The hard part of this site is that it is greasy and charged at once. The target, a bacterial nitroreductase family deazaflavin-dependent oxidoreductase, presents a helix with aromatic and aliphatic side chains, but basic residues sit among them, and nearby strands and loops expose backbone that can accept or donate hydrogen bonds. A binder has to cover the greasy part without leaving the polar groups unsatisfied.

The effects described here are scores that a structure prediction model gave to its own modelled interfaces; none has been tested at the bench.

Target sequence: MRWFFKLVRSTHATVFRLSGGRIGASIAGMPMLLLTTKGRQSGRAHTVPLGFLMEEDSFVVIASYRGSPRNPAWYLNLQSEPQVTVQVGERNIAVVAKTADAEARARLWNRLVAKTPIYKRFQDRTSRQIPVVYLMPVDSGVEA

Starting binder, 81 residues: MEALLQQLRALVAMARQVDDDPDDSEREKRRKRRILRDFYEDFKDAMREMEANPPESPEEAEFRRKVRALYQEFRAALEAQ

Co-folded model of the target and the binder:
């Protein structure tokens, strides 16, 4: 399937170029989700691709914004409306966002940097402590 | 195959929102539009090649349907600009 490999390469290159040539969502084998938040000013849906880690049943995402001194819009949107959705493959999952506290962040950050060292460089570029965010599924399957 | 579909979904979302991203300057929006239009040419070429050859299994036929649907969404997103 020549068309398939051609499309895979072009798609990957395009995602890389749109990220500004930075390590993208597929770096170091990190899986990617699509996070949809409600724009805090516009009220409209805003969808971003993010690399994620799993901790228990929660997705963990990082508001690195490539080491910018500013938080990305999706993070600010979560602070305004934390009940959001993620898409992983064909699954659309309702989640509640919660920013990790200092203890949880320290632990998660060490895991992240061990796996993907470029995040240390992003943190070194800014005095902003880059937020780490849990996206906790709201499904009822945890009662048992 | 699922990795490709997820990346295509991301590109559709980015194409739909290219003018509305609050993090982007006008220069960044123009750069992203150019990148997305370059990809559209590659996507068209891949679709042409895909349609020139029959699928080899029912699983491939199903996968092609998903790719074709995403192609139409991507095209629509760019033409709405």
């Amino acid at each position: 399937m020549r068309w398939f490999f051609k499309l895979v390469r072009s798609t990957h290159a395009t995602v890389f170029r749109l990220s500004g040539g930075r390590i993208g969502a597929s770096i170091a084998g990190m899986p990617m989700l699509l996070l949809t938040t409600k724009g805090r000013q516009s009220g409209r849906a805003h969808t971003v691709p993010l690399g994620f880690l799993m901790e228990e049943d929660s997705f963990v995402v990082i508001a690195s914004y490539r080491g910018s001194p500013r938080n990305p819009a999706w993070y600010l949107n979560l602070q305004s409306e934390p009940q959001v959705t993620v898409q992983v493959g064909e699954r659309n999952i309702a989640v509640v966002a919660k920013t990790a506290d200092a203890e949880a962040r320290a632990r998660l950050w060490n895991r992240l940097v061990a796996k993907t060292p470029i995040y240390k460089r992003f943190q070194d570029r800014t005095s902003r402590q880059i937020p780490v965010v849990y996206l906790m599924p709201v499904d009822s399957g945890v009662e048992a | 195959m699922e990795a490709l579909l997820q990346q295509l979904r991301a590109l559709v979302a980015m194409a739909r929102q290219v003018d509305d991203d609050p993090d982007d300057s006008e220069r960044e929006k123009r750069r992203k539009r150019r990148i997305l239009r370059d990809f559209y040419e590659d996507f068209k070429d891949a679709m042409r090649e895909m349609e020139a050859n029959p699928p080899e299994s029912p699983e491939e036929a199903e996968f092609r349907r998903k790719v074709r649907a995403l192609y139409q969404e991507f095209r629509a997103a760019l033409e709405a600009q």

In the starting model, the binder's helix 1 (around residues 2–17) lay over target residues F4, L7, V8, T11 and V15 and reached the strands at M32 and T47. Its helix 2 (around 31–50) covered W3, L7 and L18, with charged side chains near K6 and R17. The loop between them met R44, Y65 and A73, and helix 3 touched the target's first few residues and E90. Each variant below was built on the parent sequence, meaning the best design so far, and a replacement was kept only if its variant outperformed that parent.

## Variant 1: A3N+L4F

With A3N and L4F made together, the variant outperformed the parent sequence in silico, and both replacements were carried forward. Binder position 3, on helix 1, had no steady target contact before or after. At position 4, leucine had rested against the target's F4, L7, V8 and T11, and phenylalanine met the same four. A larger aromatic side chain probably suits this greasy patch, though the pair was never separated.

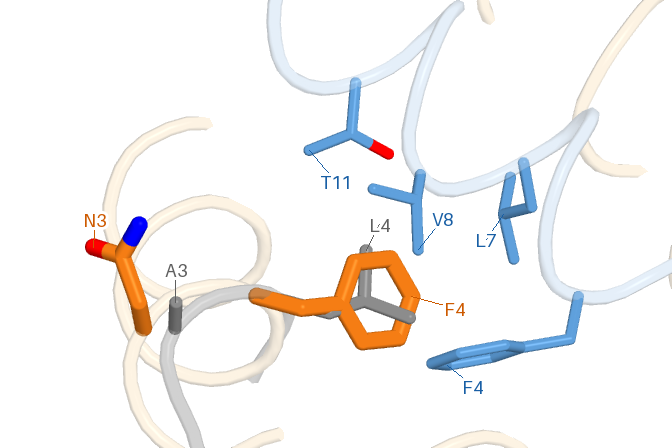
Close-up of A3N+L4F beside target residues F4, L7, V8 and T11, with the old side chains in gray, the new ones in orange and the target in blue. Here and below, any dashes link polar atoms that lie close in one sampled model; some don't hold up in repeat predictions, and the text doesn't count them.

## Variant 2: Q7E

Q7E matched the parent sequence in silico, so Q7 stayed. In helix 1, the binder's glutamine hydrogen-bonded to the target's H12 and lay against V15 and M32. Glutamate kept the hydrogen bond and the V15 contact, and it touched H12 more closely while losing M32. The two side chains are nearly the same size and both polar, which may be why little changed.

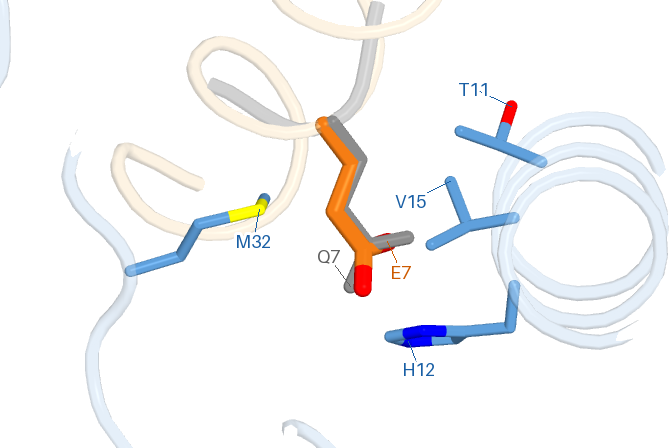
Close-up of Q7E with target residues T11, H12, V15 and M32.

## Variant 3: A10L+E49K

The combination of A10L and E49K underperformed the parent sequence in silico and was dropped. On helix 1, A10 had touched only the target's P49; leucine spread over V15, M32, L34 and P49. On helix 2, E49 had formed a salt bridge with the target's K6 while lying against W3. Lysine kept W3 but put a like charge near K6, a plausible cost. Because the changes came together, neither can be blamed alone.

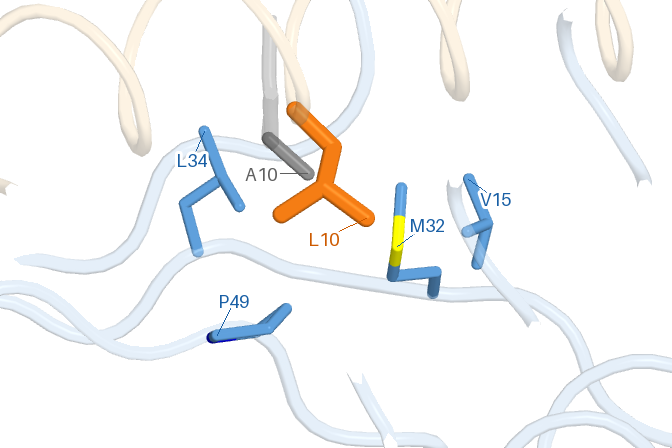
Close-up of A10L with target residues V15, M32, L34 and P49.

## Variant 4: Q7D+R9L

Q7D plus R9L also underperformed in silico, leaving the parent sequence unchanged. Aspartate at binder position 7 lost the hydrogen bond to the target's H12 and the M32 contact, keeping only V15. At position 9, the arginine side chain had bonded to the backbone of G89; leucine merely grazed L34, Q87 and G89. Leucine cannot make that polar contact, which may have contributed, but the shorter acid at position 7 changed at the same time.

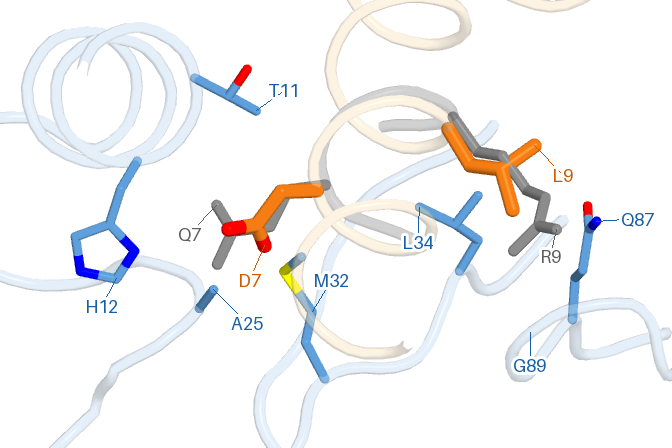
Close-up of Q7D+R9L with target residues T11, H12, A25, M32, L34, Q87 and G89.

## Variant 5: Q7D+R9E

Here Q7D was paired with R9E, and the variant again underperformed the parent sequence in silico. This time D7 kept its hydrogen bond to the target's H12 but lost V15 and M32. E9 made no steady contact at all, and the neighbouring binder residue Q6 lost its contact with M32 and its hydrogen bonds to the backbone of Q87 and G89. Reversing the charge at position 9, close to the target's E90, may have been unfavorable. The parent was kept.

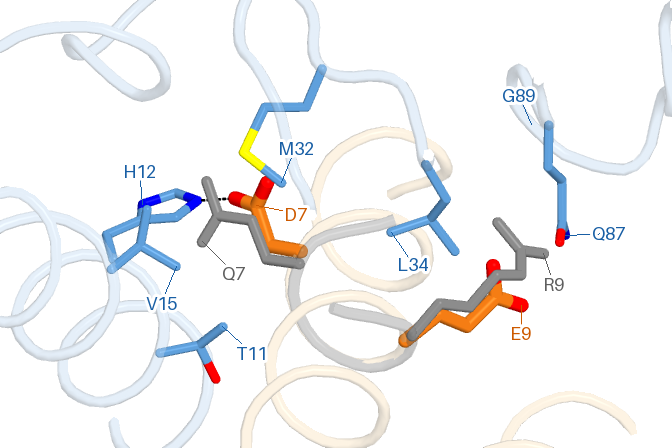
Close-up of Q7D+R9E with target residues T11, H12, V15, M32, L34, Q87 and G89.

## Variant 6: E2M

E2M, near the start of helix 1, underperformed the parent sequence in silico and was not kept. The binder's E2 had only brushed the target's G89 and E90, and M2 only brushed G89, so the local change was small. The larger difference was next door, where the binder's R9 lost its contact and hydrogen bond with G89. That loss may account for the result, although the contacts don't show why a change at position 2 would cause it.

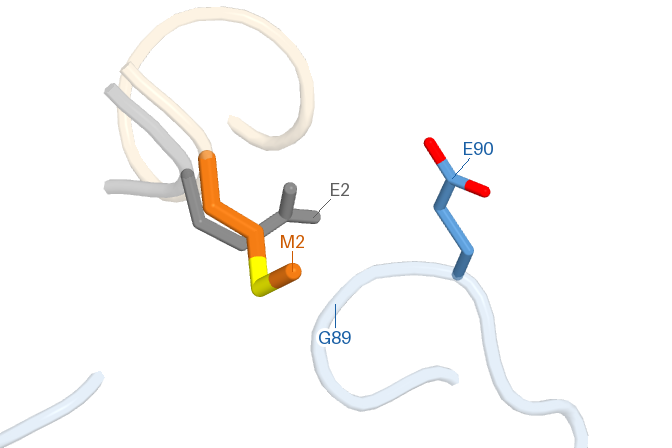
Close-up of E2M with target residues G89 and E90.

## Variant 7: F4Y

Replacing the binder's F4 with tyrosine, F4Y, gave a variant that underperformed the parent sequence in silico; phenylalanine stayed. Y4 kept all four neighbours on the target (F4, L7, V8 and T11) and added a hydrogen bond to T11. The binder's R9 even gained a salt bridge with E90. Against that, the binder's Q7 lost V15 and its D23 lost A73. On balance, the contacts do not explain the drop.

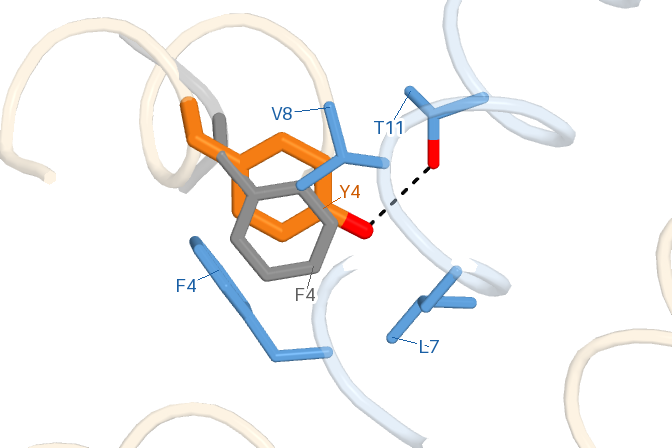
Close-up of F4Y with target residues F4, L7, V8 and T11.

## Variant 8: D21E+A46S

In silico, D21E and A46S together left the variant level with the parent sequence, and neither was adopted. Binder position 21, in the loop, only skimmed the target's H46 with either acid. On helix 2, both A46 and S46 sat against L7. These are small changes in size that preserved each contact, which fits the flat result.

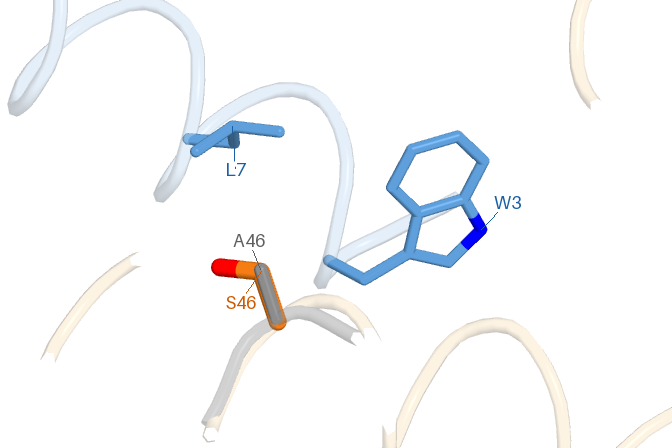
Close-up of A46S with target residues W3 and L7.

## Variant 9: L11Q+P22V

L11Q with P22V underperformed the parent sequence in silico, so both original residues remained. In the middle of helix 1, the binder's L11 had touched the target's T11, T14 and V15; glutamine held only T14. In the loop, P22 had rested on A73, and valine made only a glancing contact. Putting a polar side chain where leucine met V15 is a likely handicap, but the loop change was never tested separately.

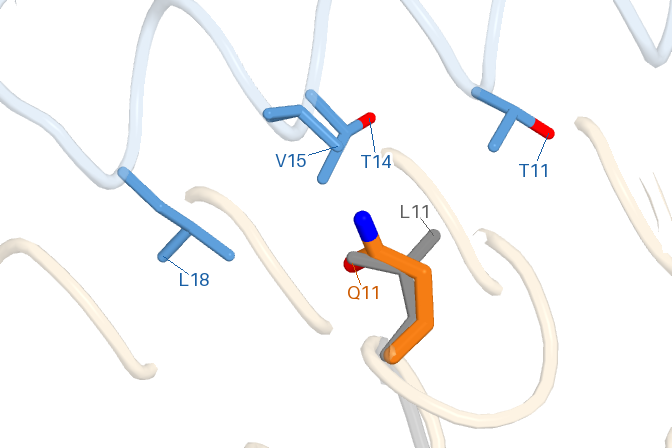
Close-up of L11Q with target residues T11, T14, V15 and L18.

## Variant 10: A46R

A single replacement on helix 2, A46R, outperformed the parent sequence in silico and became part of it. A46 had touched only the target's L7. The much longer arginine lay against W3, K6 and L7, even though this brought its positive charge near that of K6, and the binder's D42 lost its contact with S10. The extra reach over W3 and L7 probably outweighed the charge clash.

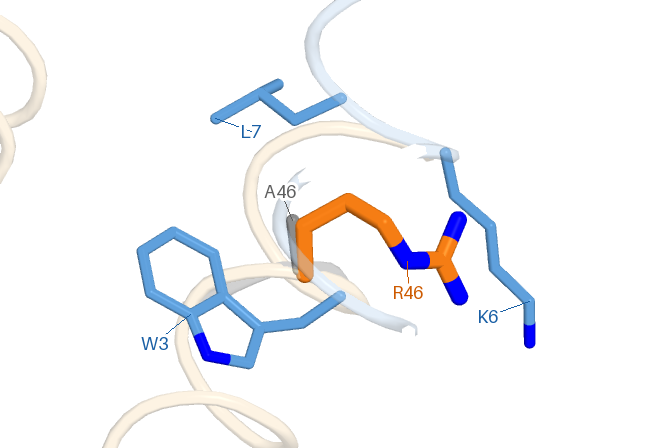
Close-up of A46R with target residues W3, K6 and L7.

## Variant 11: D23M

D23M, in the loop between helices 1 and 2, underperformed the new parent sequence by a wide margin in silico. The binder's D23 had used its backbone to hydrogen-bond with the target's Y65 and its side chain to bond with the backbone of A73. Methionine kept neither and only skimmed R70, while the binder's P22 also came away from H46 and A73. A greasy side chain cannot replace the carboxylate's polar contact, a likely part of the loss. D23 stayed.

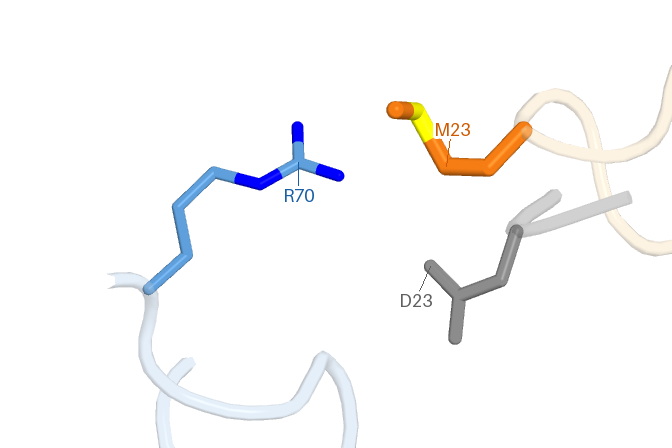
Close-up of D23M near target residue R70, with the old binder laid onto the new pose.

## Variant 12: Q17E+K66I

Q17E and K66I were made together, and the variant fell far short of the parent sequence in silico. At the end of helix 1, E17 kept the hydrogen bond to the backbone of the target's T47 and added one to its side chain, so little seemed lost there. On helix 3, K66 had formed a salt bridge with E90, whereas I66 touched nothing steadily. Losing that charge pair is the more visible cost, but the two effects were not separated. Neither was kept.

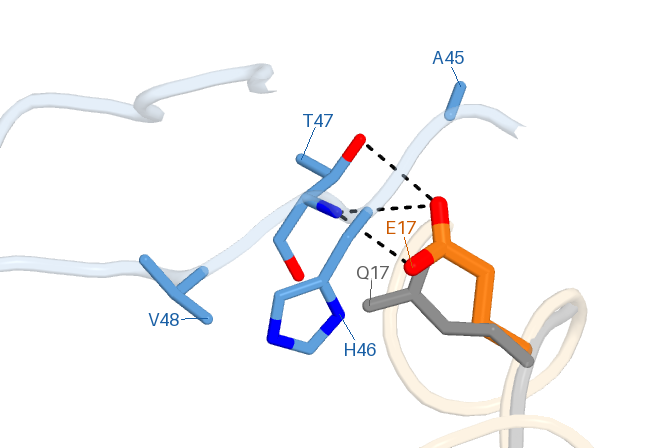
Close-up of Q17E with target residues A45, H46, T47 and V48.

## Variant 13: R9M+R31I

With R9M and R31I in place, the variant underperformed the parent sequence in silico and was rejected. At this stage the binder's R9 lay against the target's G89; M9 made only slight contact with L34, Q87 and G89. On helix 2, the side chain of R31 had hydrogen-bonded to the backbone of R17, and isoleucine, which has no polar group to offer, made no steady contact. That lost bond may matter, though the pair leaves its share unknown.

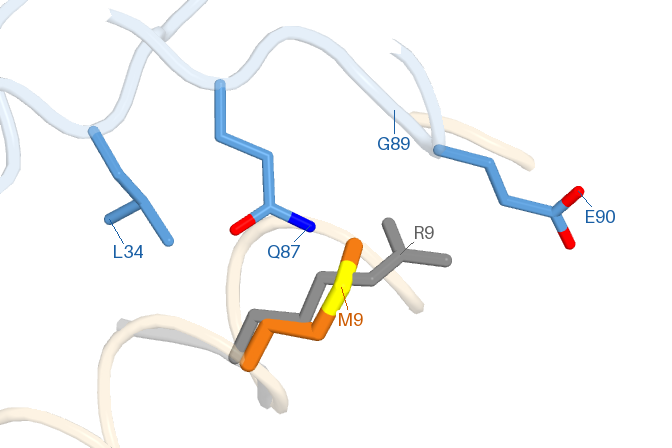
Close-up of R9M with target residues L34, Q87, G89 and E90.

## Variant 14: D23F

D23F returned to the loop position, and it too underperformed the parent sequence by a wide margin in silico. Phenylalanine still lay against the target's Y65, but both of D23's hydrogen bonds were gone, as was its contact with A73. The binder's P22 again lost H46 and A73. An aromatic ring could keep the Y65 contact but not the carboxylate's polar role, which probably hurt. Aspartate was retained.

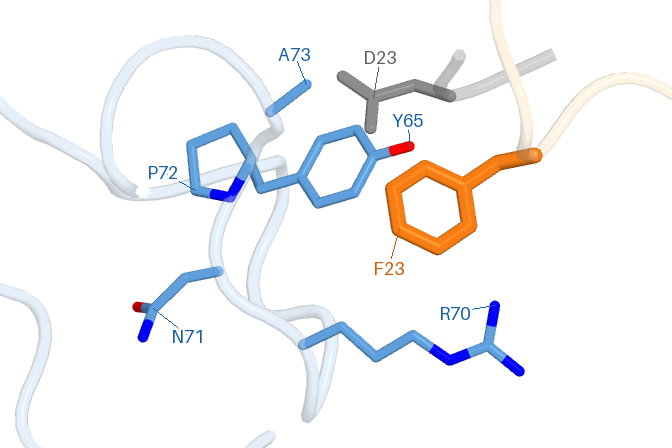
Close-up of D23F with target residues Y65, R70, N71, P72 and A73.

## Variant 15: Q7E+I35E

Q7E, now combined with I35E, outperformed the parent sequence in silico, and both replacements were carried forward. E7 hydrogen-bonded to the target's H12 and touched H12, V15 and M32, where Q7 had held only V15 and M32. On helix 2, E35 stayed against R17 and L18 as isoleucine had, and added a salt bridge with R17. Since Q7E alone had made little difference in an earlier parent, the new charge pair may be the larger contributor, but I35E was not tested alone.

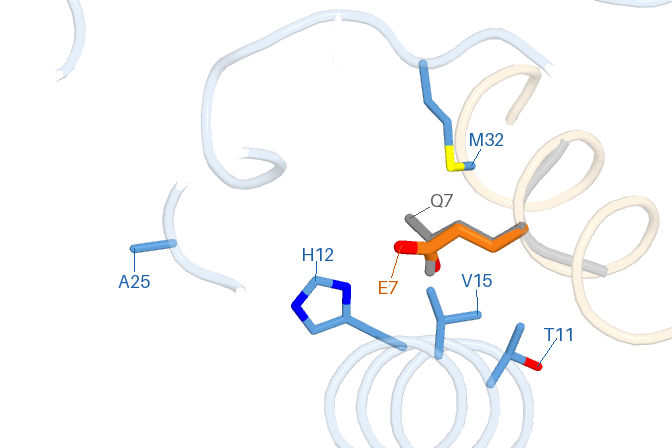
Close-up of Q7E with target residues T11, H12, V15, A25 and M32.

## Variant 16: F43L+M50V

Two helix 2 replacements, F43L and M50V, produced a variant that underperformed the parent sequence in silico. L43 still met the target's L7, and V50 still met W3. Elsewhere, the binder's L8 lost T11, R31 lost its hydrogen bond to the backbone of R17, and R46 lost W3. Both new side chains are smaller, so they may have filled the interface less well. The original pair stayed.

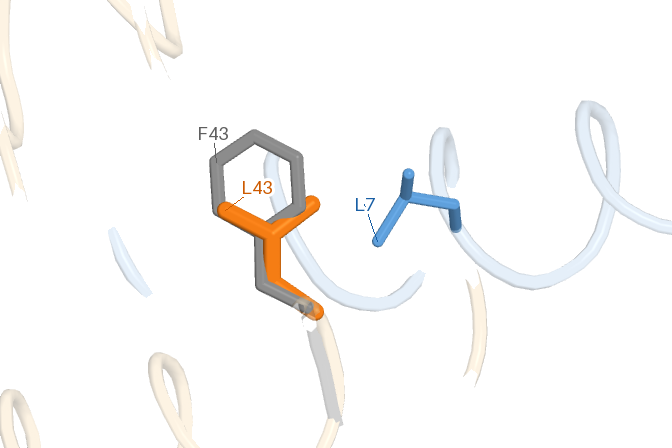
Close-up of F43L with target residue L7.

## Variant 17: D20P

D20P, at the start of the loop, fell well behind the parent sequence in silico. The binder's D20 had formed a salt bridge with the target's R44; proline only grazed H46. The binder's Q17 and P22 also lost their contacts with T47 and H46. Removing the negative charge that paired with R44 is the likeliest reason, and D20 was kept.

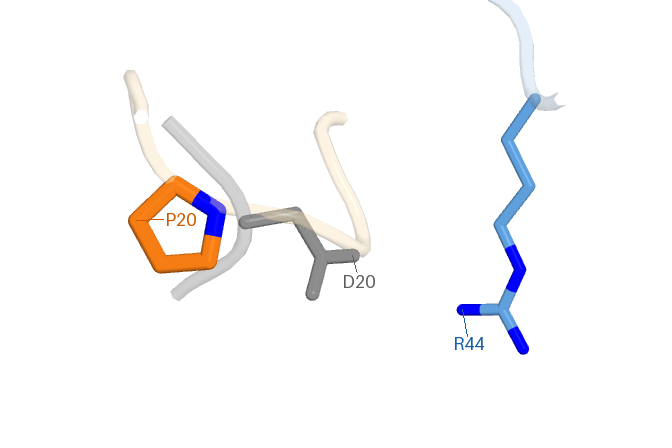
Close-up of D20P with target residue R44.

## Variant 18: K32P

K32P, near the start of helix 2, left the variant far behind the parent sequence in silico. K32 had rested on the target's L18, and P32 hardly reached it. Away from the edit, the binder's Q6 and R9 lost hydrogen bonds to target backbone at Q87 and G89, despite a few new contacts. Proline fits poorly into helices, so the damage may have come through the binder's shape. Lysine remained.

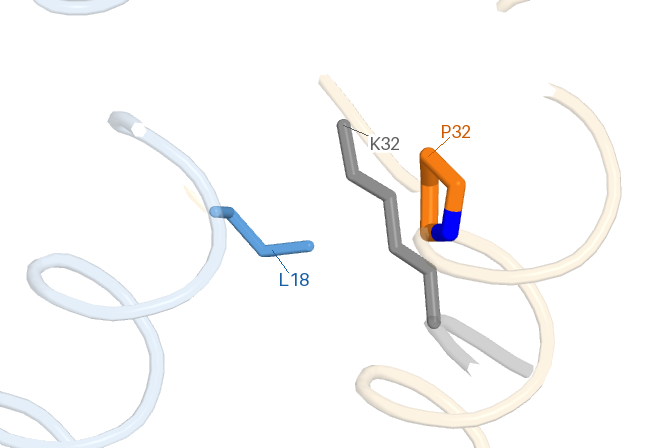
Close-up of K32P with target residue L18.

## Variant 19: F4N

F4N matched the parent sequence in silico and was not adopted. The binder's F4 had met the target's F4, L7, V8 and T11, but N4 kept only V8. The binder's R64 gained contact with W3 while R46 lost it. So much lost greasy contact would suggest a penalty, and the contacts do not explain why none appeared.

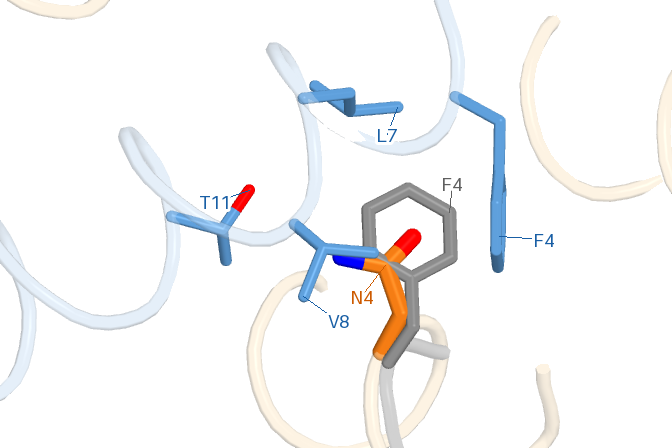
Close-up of F4N with target residues F4, L7, V8 and T11.

The best design overall was therefore the variant 15 sequence, carrying A3N, L4F, Q7E, I35E and A46R. It outperformed the starting binder by a wide margin in silico.

Final sequence: MENFLQELRALVAMARQVDDDPDDSEREKRRKRRELRDFYEDFKDRMREMEANPPESPEEAEFRRKVRALYQEFRAALEAQ

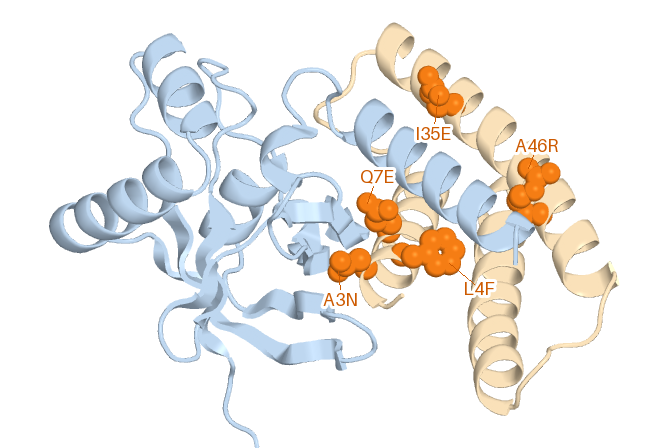
The whole final complex, with the target in pale blue, the binder in pale orange and the side chains changed from the start as orange spheres.

## What this target wants from a binder

The predictions favor acids opposite the target's basic residues. D20 facing R44 had the clearest support, since its loss alone was very costly. E35 facing R17 and E49 facing K6 fit the same pattern, but both were tested only in pairs. Charge matching was not absolute: R46 helped while sitting near K6, apparently because it also covered W3 and L7.

Loop position 23 calls for aspartate, as both greasy replacements did badly. Position 9 seems to want arginine near G89, and position 66 lysine near E90, though every test of either included a second change. At position 7, glutamate or glutamine near H12 looked acceptable, while aspartate appeared only in losing pairs.

The greasy middle favors leucine at 11 and the larger F43 and M50, again with the doubt that paired changes leave. Position 4 is less settled: phenylalanine arrived in a winning pair, tyrosine did worse and asparagine did equally well, so contact counting is a poor guide there.

The predictions warn most clearly against proline at 20 or 32 and against giving up D23. They also suggest checking distant contacts after any edit, because several losing variants changed more around the replacement than at it.